A nanobody against the Paenibacillus RNA chaperone Hfq: review of the interface, substitution by substitution

The most distinctive feature of this site is an exposed glutamate in a loop near the end of the target chain, a negative charge with greasy and polar neighbors close by. The target is Hfq from Paenibacillus, possibly a single domain of it; Hfq is a bacterial protein that helps small RNAs pair with messenger RNAs. The binder is a nanobody of 119 residues. Each verdict on binding below is a computed one, resting on how a structure prediction model judged the interface, and the structures are models too; nothing here was measured.

Target sequence: MNEKNVNVQEYFLNQCRKREIPLKILLKNGVPVSGVLLYFDKFTILIQNNGKQSLLLKNIISTIIPLETIDLPIE
Starting nanobody: EVQLVESGGGLVQPGGSLRLSCAASGFLYESDQLSWVRQAPGKGLEWVSYIFWGVDVTNYADSVKGRFTISRDNSKNTLYLQMNSLRAEDTASYYCARKRTYYRYPDVWGQGTLVTVSS

Predicted starting complex, target first:
């Protein structure tokens, strides 16, 4: 019973964190934010840039663009 | 087959400024991490700063924060380190290095450029 039930958000963020992929993040108000993902939970992500951490609420994020492609484990 | 060549080192007095350049030949990926690393005479390597090639995500060692600024010019394939308020302890050979996202350590290094801060 090998179910490939992929929570896309969780898998995507976990890969970005594990691989330390730099992110470009677009907030819903149009403001861009960039950083490396340190941690995330159900409601938030924690990124770092220039030694400064930013805790972003997921509900203010429009788009997360990884600078390296994330291969989904679908098959 | 990326090569890195540093330039801009020299002799400078304390409190002075110097700008280092690192010219890359070959292709750099947006996710590549470009770093400056220095080695003072008789000492080990000390990481100074990094920037990602595709985005202005940076970091600095505490010893240089507020004095050094890393930057890049992708159209010239060049990485920079602006060093202000130089101190004698900044005397070192400065190396430019490239690290891939999966690697723990840089896989491409330049030959280094010497910075001497002396009155």
């Amino acid at each position: 019973m090998n179910e490939k039930n992929v929570n896309v958000q969780e898998y995507f963020l976990n890969q970005c964190r594990k691989r330390e992929i730099p992110l470009k993040i677009l907030l819903k108000n149009g403001v861009p934010v960039s950083g490396v993902l340190l941690y995330f939970d159900k409601f938030t992500i924690l990124i770092q840039n220039n030694g400064k951490q930013s805790l972003l609420l997921k509900n203010i994020i429009s788009t997360i663009i990884p600078l390296e492609t994330i291969d989904l484990p679908i098959e | 087959e990326v090569q890195l060549v540093e330039s801009g080192g020299g002799l400078v007095q304390p409190g002075g400024s110097l700008r280092l350049s690192c010219a890359a030949s070959g292709f750099l990926y947006e996710s590549d991490q470009l770093s400056w690393v220095r080695q003072a005479p008789g000492k080990g390597l000390e990481w100074v700063s990094y920037i990602f090639w595709g985005v202005d995500v940076t970091n600095y060692a505490d010893s240089v924060k507020g004095r050094f600024t890393i930057s890049r010019d992708n159209s010239k394939n060049t990485l920079y380190l602006q060093m202000n308020s130089l101190r004698a302890e900044d005397t070192a050979s400065y190396y430019c290095a490239r690290k891939r996202t999966y690697y723990r350590y840089p896989d491409v290094w330049g030959q280094g450029t010497l910075v001497t801060v002396s009155s």

Residues are counted straight along each chain, not by an antibody numbering scheme. The glutamate is Glu68 of the target. In the starting model, binder Thr101, in CDR3, hydrogen-bonded to it, while Tyr102 lay against target Arg19. CDR2 supplied most of the remaining contacts: Phe52 on Pro22 and Val36, Val55 on Lys24 and Leu67, Val57 on the Ser34, Gly35 and Asn49 strand region, and backbone hydrogen bonds from Asp56 and Thr58 to Asn49 and Asn50.

1. The first mutant changed Gly54 to Asn in CDR2. The glycine sat at the margin of the interface, only just within reach of target Lys24 and Leu67. The model suggests that Gly54 to Asn leaves affinity for the target lower than before, so the starting design was kept. The mutant's interface could not be modelled with confidence, so no new contacts can be read from it. One possible reason is size: glycine has no side chain, and asparagine needs room.

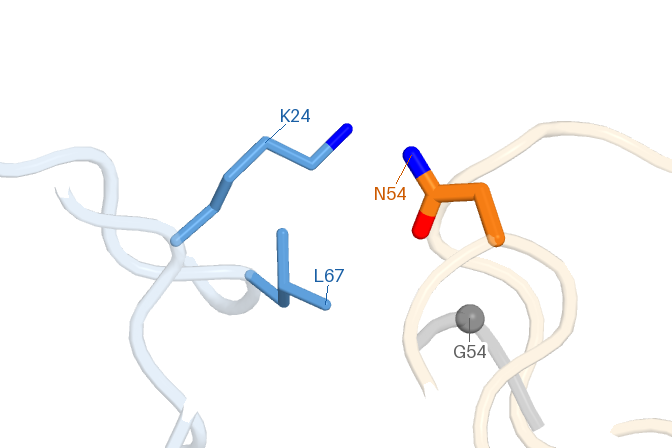
Gly54 to Asn, with the old side chain in gray, the new one in orange and target residues Lys24 and Leu67 in blue. Only one of the repeated predictions is pictured each time, with dashes for its possible hydrogen bonds; only those that persist from model to model count as bonds in the text.

2. Two substitutions came together here: Phe52 to Leu in CDR2 and Thr101 to Gln in CDR3. Phe52 rested on target Pro22 and Val36, and Thr101 held its hydrogen bond to Glu68. As far as binding the target goes, the pair is predicted to be detrimental, and it was not carried forward. The model gave no trustworthy placement for either new side chain. Leucine is apolar but lacks the aromatic ring, and glutamine is longer than threonine; the trial cannot say which change did the harm.

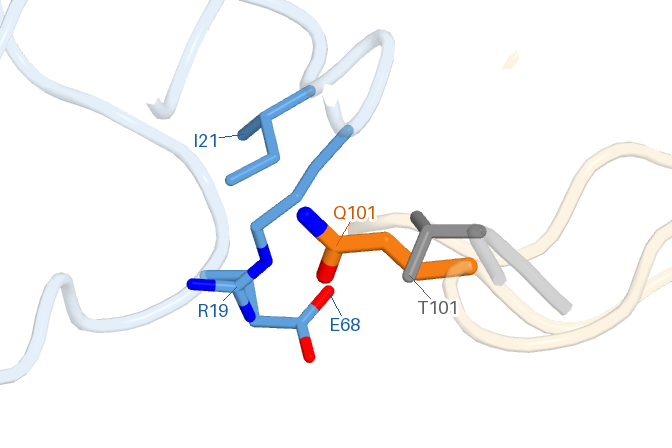
Thr101 to Gln, laid onto the earlier design's pose, near target residues Arg19, Ile21 and Glu68.

3. Gln33 to Arg changed a CDR1 residue that had no lasting contact with the target. Predicted binding to the target after Gln33 to Arg: improved, tentatively. Arg33 was carried forward in the best design so far. It formed a salt bridge with target Glu20, while binder Tyr60 lost its contact with Asn50. The likely gain was the pairing of opposite charges where the neutral glutamine had done nothing steady.

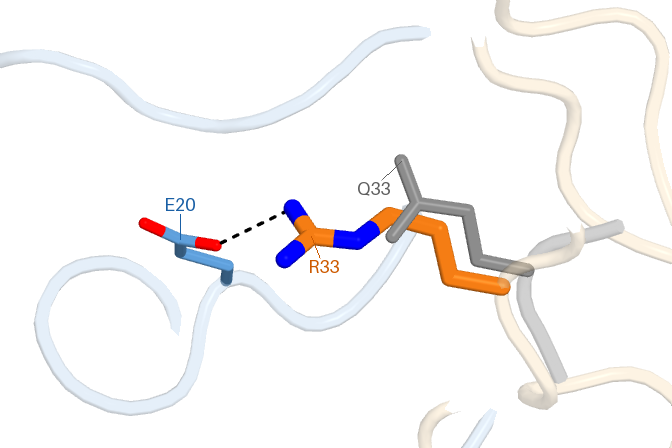
Gln33 to Arg, facing target residue Glu20.

4. Ser31 to Asn was a change in CDR1. In the best design so far, Ser31 touched target Pro22, Leu67 and Glu68, and also hydrogen-bonded to Glu68. A quick pass on Ser31 to Asn: it seems to hurt predicted binding, and by a large margin. Serine stayed. The mutant's contacts could not be modelled reliably. Asparagine is also polar, so polarity alone was evidently not enough; its greater bulk may have been the problem.

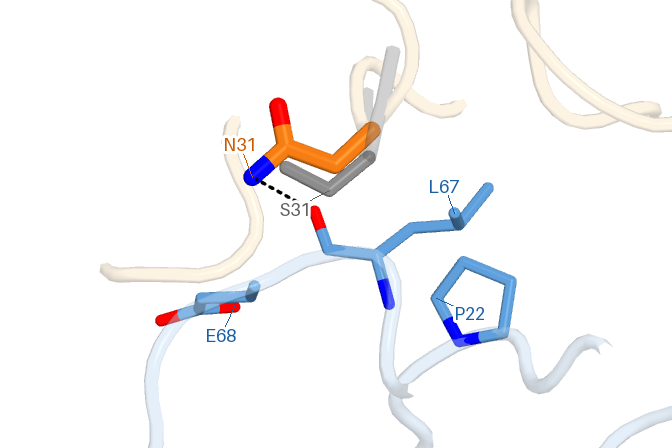
Ser31 to Asn, beside target residues Pro22, Leu67 and Glu68.

5. Thr101 to Pro returned to the CDR3 residue that both touched and hydrogen-bonded to target Glu68. In comparison to the best design so far, the binder carrying Thr101 to Pro shows a predicted gain in affinity for the target, and Pro101 was carried forward. Proline kept the contact with Glu68 but not the hydrogen bond. Its neighbors made up for that: Arg100 formed a salt bridge with Glu68, and the Tyr102 side chain hydrogen-bonded to the backbone of Thr69. The new charge pair probably mattered more than the lost hydrogen bond.

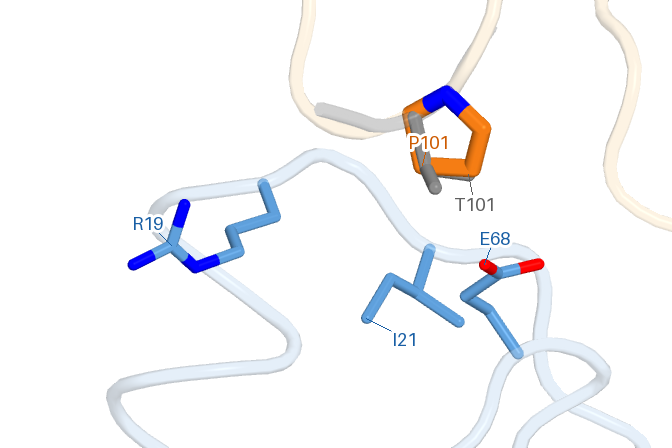
Thr101 to Pro, near target residues Arg19, Ile21 and Glu68.

6. Phe52 to Tyr tested the CDR2 aromatic that lay on target Pro22 and Val36, this time alone. The model suggests that Phe52 to Tyr leaves affinity for the target far lower than before, so phenylalanine was retained. On paper the new contacts looked no poorer: tyrosine still touched Pro22 and Val36, and its side chain added a hydrogen bond to the backbone of Glu20. The listed contacts therefore do not explain the loss.

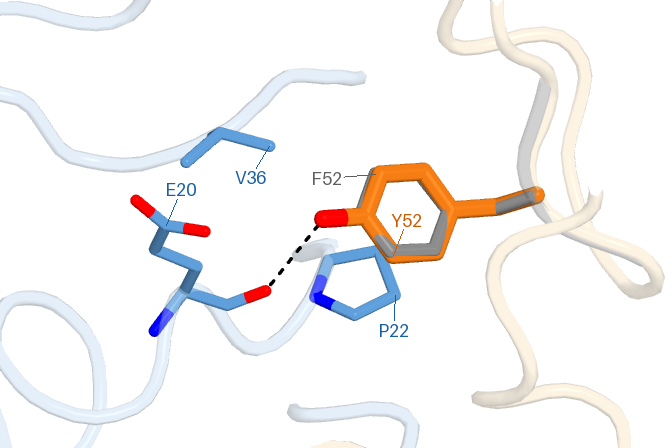
Phe52 to Tyr, with target residues Glu20, Pro22 and Val36.

7. Arg104 to Pro altered a CDR3 residue with no steady contact with the target. As far as binding the target goes, Arg104 to Pro is predicted to be neutral, and the best design so far stayed as it was, with Arg104. Proline made no steady contact either. With nothing at the interface to lose, little change was to be expected.

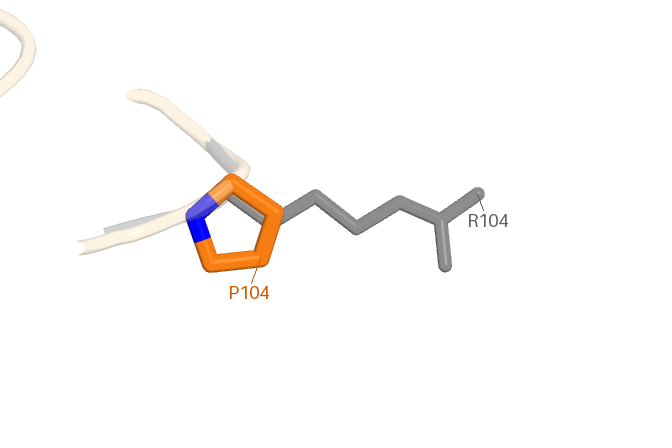
Arg104 to Pro, a position with no target residue close enough to be drawn.

8. Arg100 to Lys replaced the CDR3 arginine that formed a salt bridge with target Glu68. Predicted binding to the target after Arg100 to Lys: reduced, tentatively. Arginine was kept. Lysine carries the same positive charge, yet in the model it had no steady contact with the target, and the salt bridge was gone. The likely lesson is that charge alone did not suffice here, and that arginine's larger, flatter charged group suited the spot better.

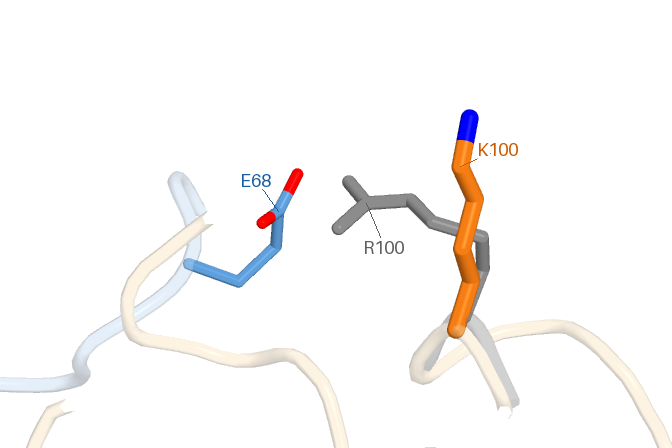
Arg100 to Lys, opposite target residue Glu68.

9. Tyr102 to Pro changed the CDR3 tyrosine that lay against target Arg19 and Glu68 and whose side chain hydrogen-bonded to the backbone of Thr69. A quick pass on Tyr102 to Pro: it seems to hurt predicted binding severely. Tyrosine stayed in the best design so far. No reliable pose came out for the mutant. Proline removes the aromatic ring and also stiffens the backbone; the stiffening is a plausible cause, though the contacts cannot confirm it.

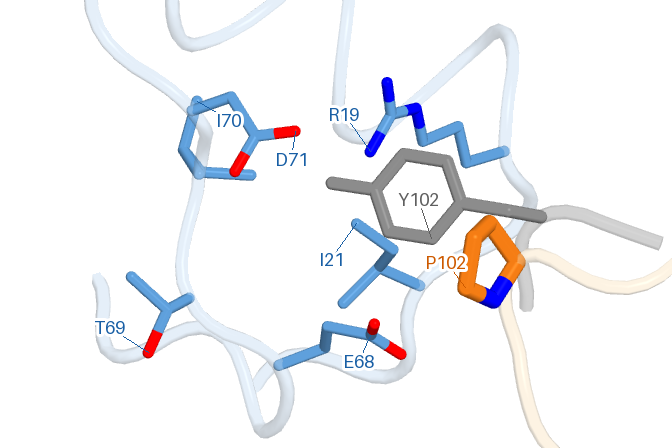
Tyr102 to Pro, among target residues Arg19, Ile21, Glu68, Thr69, Ile70 and Asp71.

10. This mutant paired Arg33 to Tyr in CDR1 with Val57 to Thr in CDR2. Arg33 held the salt bridge to target Glu20, and Val57 touched Ser34, Gly35 and Asn49. In comparison to the best design so far, the binder carrying both shows a large predicted loss of affinity for the target, and neither was kept. The model could not settle on an interface. Tyrosine cannot supply the positive charge, and threonine is close to valine in size but more polar. Either could have contributed, and the trial does not separate them.

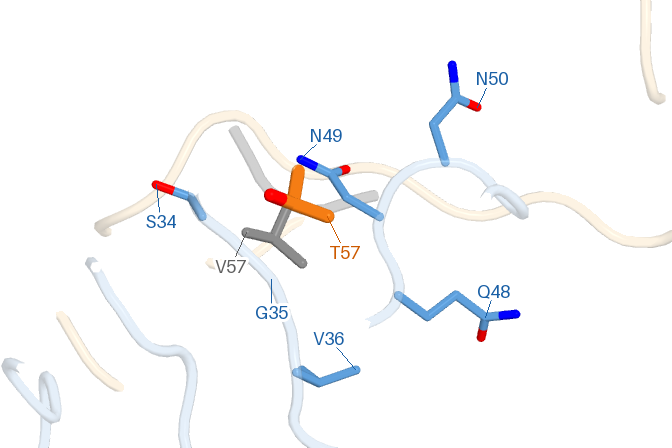
Val57 to Thr, laid onto the earlier design's pose, near target residues Ser34, Gly35, Val36, Gln48, Asn49 and Asn50.

11. Asp56 to Arg in CDR2 was combined with Tyr102 to Thr in CDR3. Asp56 gave a backbone hydrogen bond to target Asn49; Tyr102 had the contacts with Arg19, Glu68 and the Thr69 backbone described above. The model suggests that the pair leaves affinity for the target about where it was, and neither substitution was carried forward. Arg56 kept the bond to Asn49, as might be expected of a bond made by the backbone. Thr102 retained only marginal contact with Arg19 and Glu68, so the tyrosine's side-chain contacts may have been worth less than they looked, unless Arg56 offset their loss.

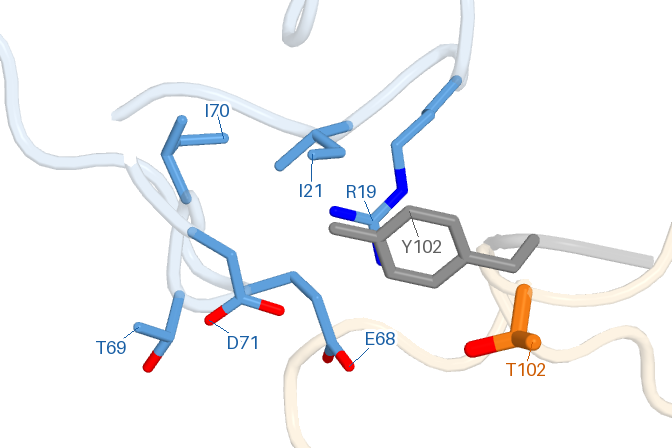
Tyr102 to Thr, among target residues Arg19, Ile21, Glu68, Thr69, Ile70 and Asp71.

12. Val57 to Tyr tested the CDR2 valine on its own, where it touched target Ser34, Gly35 and Asn49. As far as binding the target goes, Val57 to Tyr is predicted to be strongly detrimental, so valine remained. No dependable contacts were modelled for the tyrosine. It is far larger than valine, and the likeliest reading is that it did not fit.

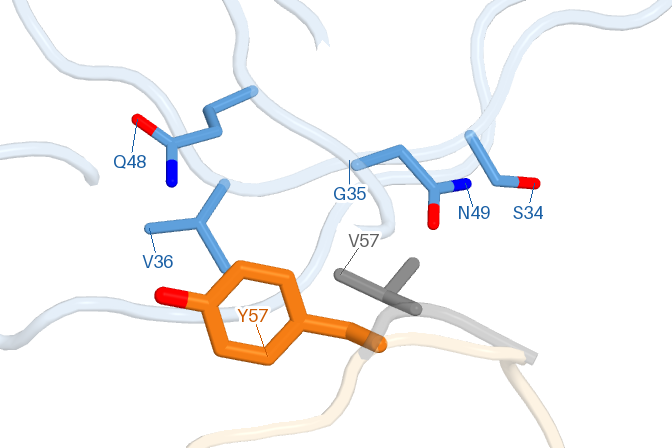
Val57 to Tyr, near target residues Ser34, Gly35, Val36, Gln48 and Asn49.

13. Tyr50 to Glu changed a residue at the start of CDR2 that made only slight contact with target Val36. Predicted binding to the target after Tyr50 to Glu: reduced, tentatively. Tyr50 was kept. Glutamate had no steady contact, although binder Tyr60 regained its touch on Asn50. A negative charge is probably a poor replacement for an aromatic ring next to an apolar valine.

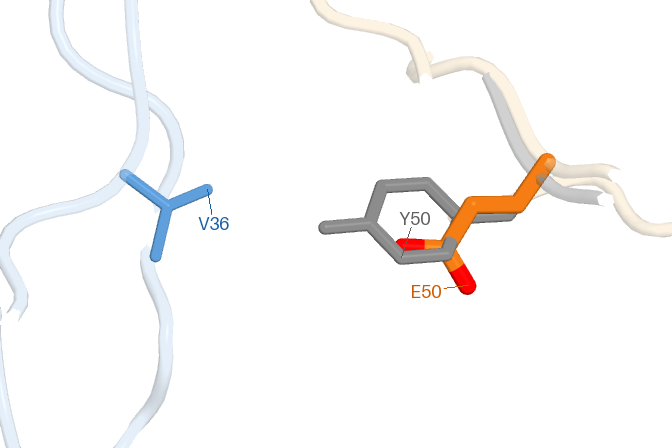
Tyr50 to Glu, near target residue Val36.

14. Val57 to Ile and Thr58 to His were made together in CDR2. Val57 touched target Ser34, Gly35 and Asn49; Thr58 gave backbone hydrogen bonds to Asn49 and Asn50. A quick pass on the pair: it seems to help predicted binding, and both Ile57 and His58 were carried forward. Ile57 kept the valine's contacts and reached Pro22 as well. His58 kept the backbone bonds and added a side-chain hydrogen bond and contact with Asn50, while the Asn59 side chain bonded to the backbone of Gly51. The slightly larger apolar side chain and the extra polar contacts both fit the gain, but their shares are unknown.

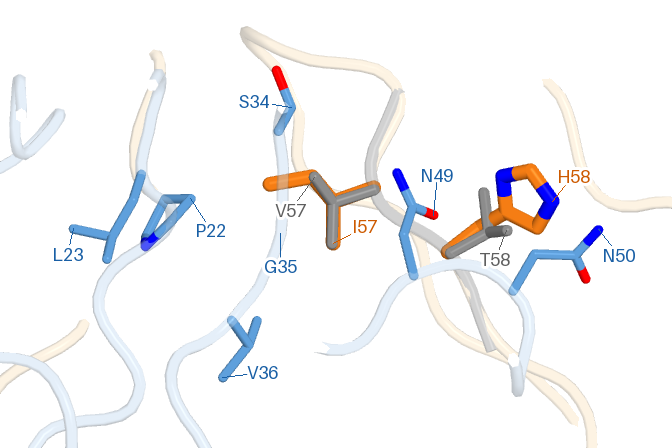
Val57 to Ile and Thr58 to His, near target residues Pro22, Leu23, Ser34, Gly35, Val36, Asn49 and Asn50.

15. Ser31 to Pro returned to the CDR1 serine that touched target Pro22, Leu67 and Glu68 and hydrogen-bonded to Glu68. In comparison to the best design so far, the binder carrying Ser31 to Pro shows a large predicted loss of affinity for the target. Serine stayed. Proline still touched all three residues, but the hydrogen bond was gone, and so was the salt bridge between Arg100 and Glu68. Losing both polar links to Glu68 is the probable cause.

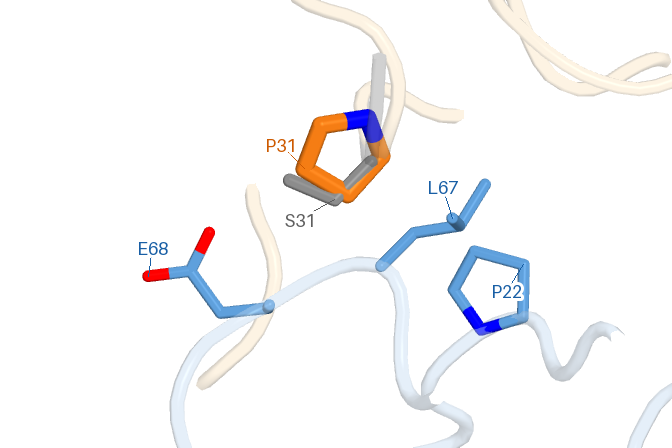
Ser31 to Pro, beside target residues Pro22, Leu67 and Glu68.

16. Arg33 to Met in CDR1 came with Asn59 to Asp in CDR2. Arg33 held the salt bridge to target Glu20, and the Asn59 side chain bonded to the backbone of Gly51. The model suggests that the pair leaves affinity for the target lower than before, and neither was kept. Asp59 did well on contacts: it kept the Gly51 bond, added one to Gln48 and touched Asn50. Met33 had no steady contact. The lost charge pair may have outweighed the gains, though the two changes were never separated.

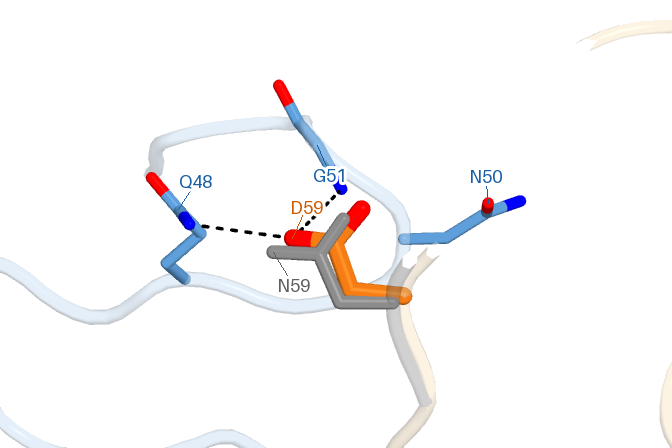
Asn59 to Asp, near target residues Gln48, Asn50 and Gly51.

17. His58 to Met in CDR2 was paired with Tyr102 to Gly in CDR3. His58 had backbone bonds to target Asn49 and Asn50 plus side-chain contacts with Asn50. Tyr102 touched Arg19, Glu68 and Asp71, and bonded to the backbones of Thr69 and Asp71. As far as binding the target goes, the pair is predicted to be beneficial, and Met58 and Gly102 were both carried forward. Met58 kept the backbone bonds and the contact with Asn50. Gly102 formed a backbone-to-backbone hydrogen bond with Arg19. Binder Lys99 gained a salt bridge with Glu20, while Asn59 lost its bond to Gly51. The new charge pair is a likely contributor, but the credit cannot be divided.

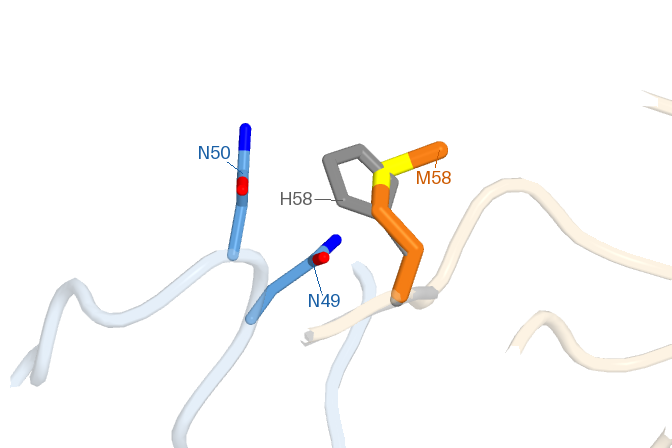
His58 to Met, near target residues Asn49 and Asn50.

18. Ile57 to Asn in CDR2 was joined to Pro101 to Gln in CDR3. Ile57 touched target Pro22, Ser34, Gly35 and Asn49, and Pro101 lay against Glu68. Predicted binding to the target after both substitutions: greatly reduced, tentatively. Ile57 and Pro101 stayed. The interface could not be modelled with confidence. Asparagine gives up the apolar side chain that met Pro22, which may be part of the reason; the share due to Gln101 is unknown.

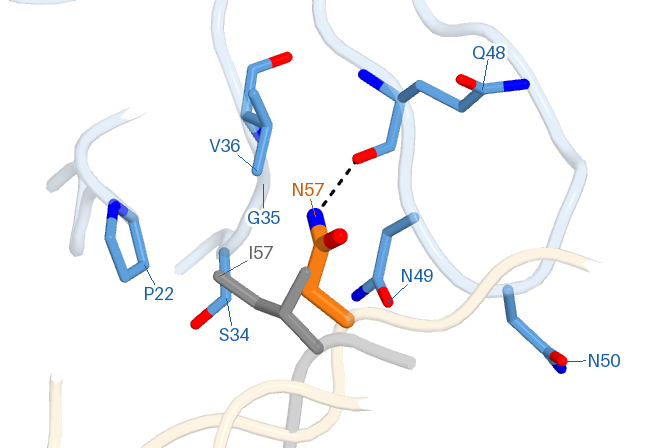
Ile57 to Asn, near target residues Pro22, Ser34, Gly35, Val36, Gln48, Asn49 and Asn50.

19. Gly54 to Trp in CDR2 came with Pro101 to Lys in CDR3. Gly54 was again only at the edge of target Lys24 and Leu67, and Pro101 touched Glu68. A quick pass on the pair: it seems to hurt predicted binding badly, and neither was kept. No reliable contacts emerged. Tryptophan is very bulky for a glycine position, whereas a lysine near Glu68 might have been expected to help; the contacts do not show which change was responsible.

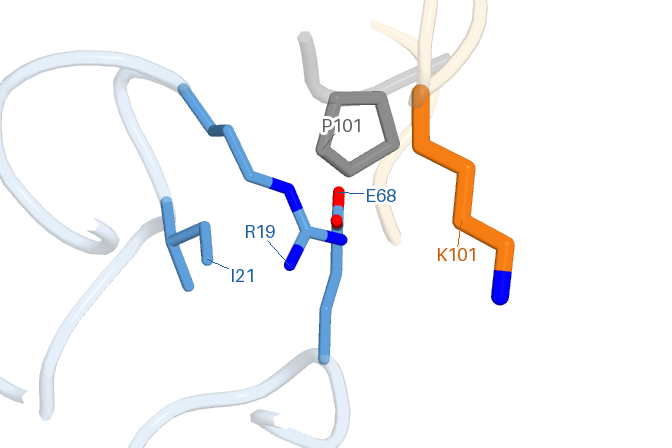
Pro101 to Lys, near target residues Arg19, Ile21 and Glu68.

The overall best was therefore the mutant with Met58 and Gly102, which also carried Arg33, Ile57 and Pro101. It was predicted to bind far better than the starting design, with an interface modelled confidently. Whether it binds in reality is unknown.

Final nanobody: EVQLVESGGGLVQPGGSLRLSCAASGFLYESDRLSWVRQAPGKGLEWVSYIFWGVDIMNYADSVKGRFTISRDNSKNTLYLQMNSLRAEDTASYYCARKRPGYRYPDVWGQGTLVTVSS

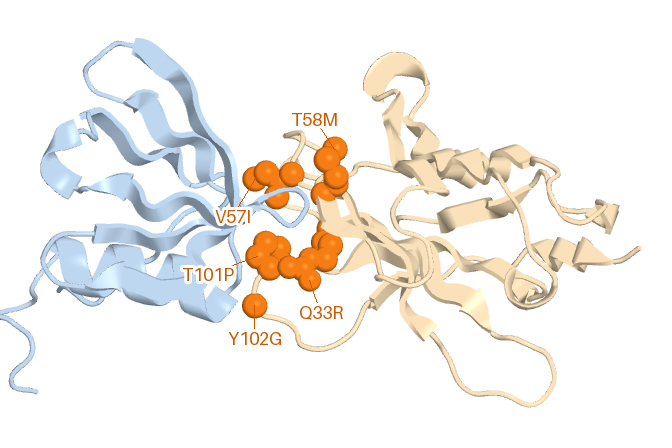
The whole final complex, with the target in pale blue, the binder in pale orange and the side chains that differ from the start as orange spheres.

What this target wants, as far as the predictions go, is positive charge placed against its two glutamates. They favored arginine at position 33, facing Glu20, and arginine rather than lysine at position 100, facing Glu68. Position 31 favored a small serine that could hydrogen-bond to Glu68; both asparagine and proline fared far worse. Position 52 favored phenylalanine on Pro22 and Val36, as even tyrosine was costly. Position 57 favored a branched apolar side chain: valine served, isoleucine came with a gain, and tyrosine alone was very poor. Threonine and asparagine also appeared in failed mutants there, but never alone. Position 101 favored proline, with glutamine and lysine seen only in losing pairs. At position 102, proline was the one to avoid; glycine arrived with a gain, and threonine with no change, each alongside another substitution. Position 58 worked through its backbone and accepted methionine in a winning pair. The predictions also favored leaving Gly54 without a side chain and keeping a negative charge away from position 50.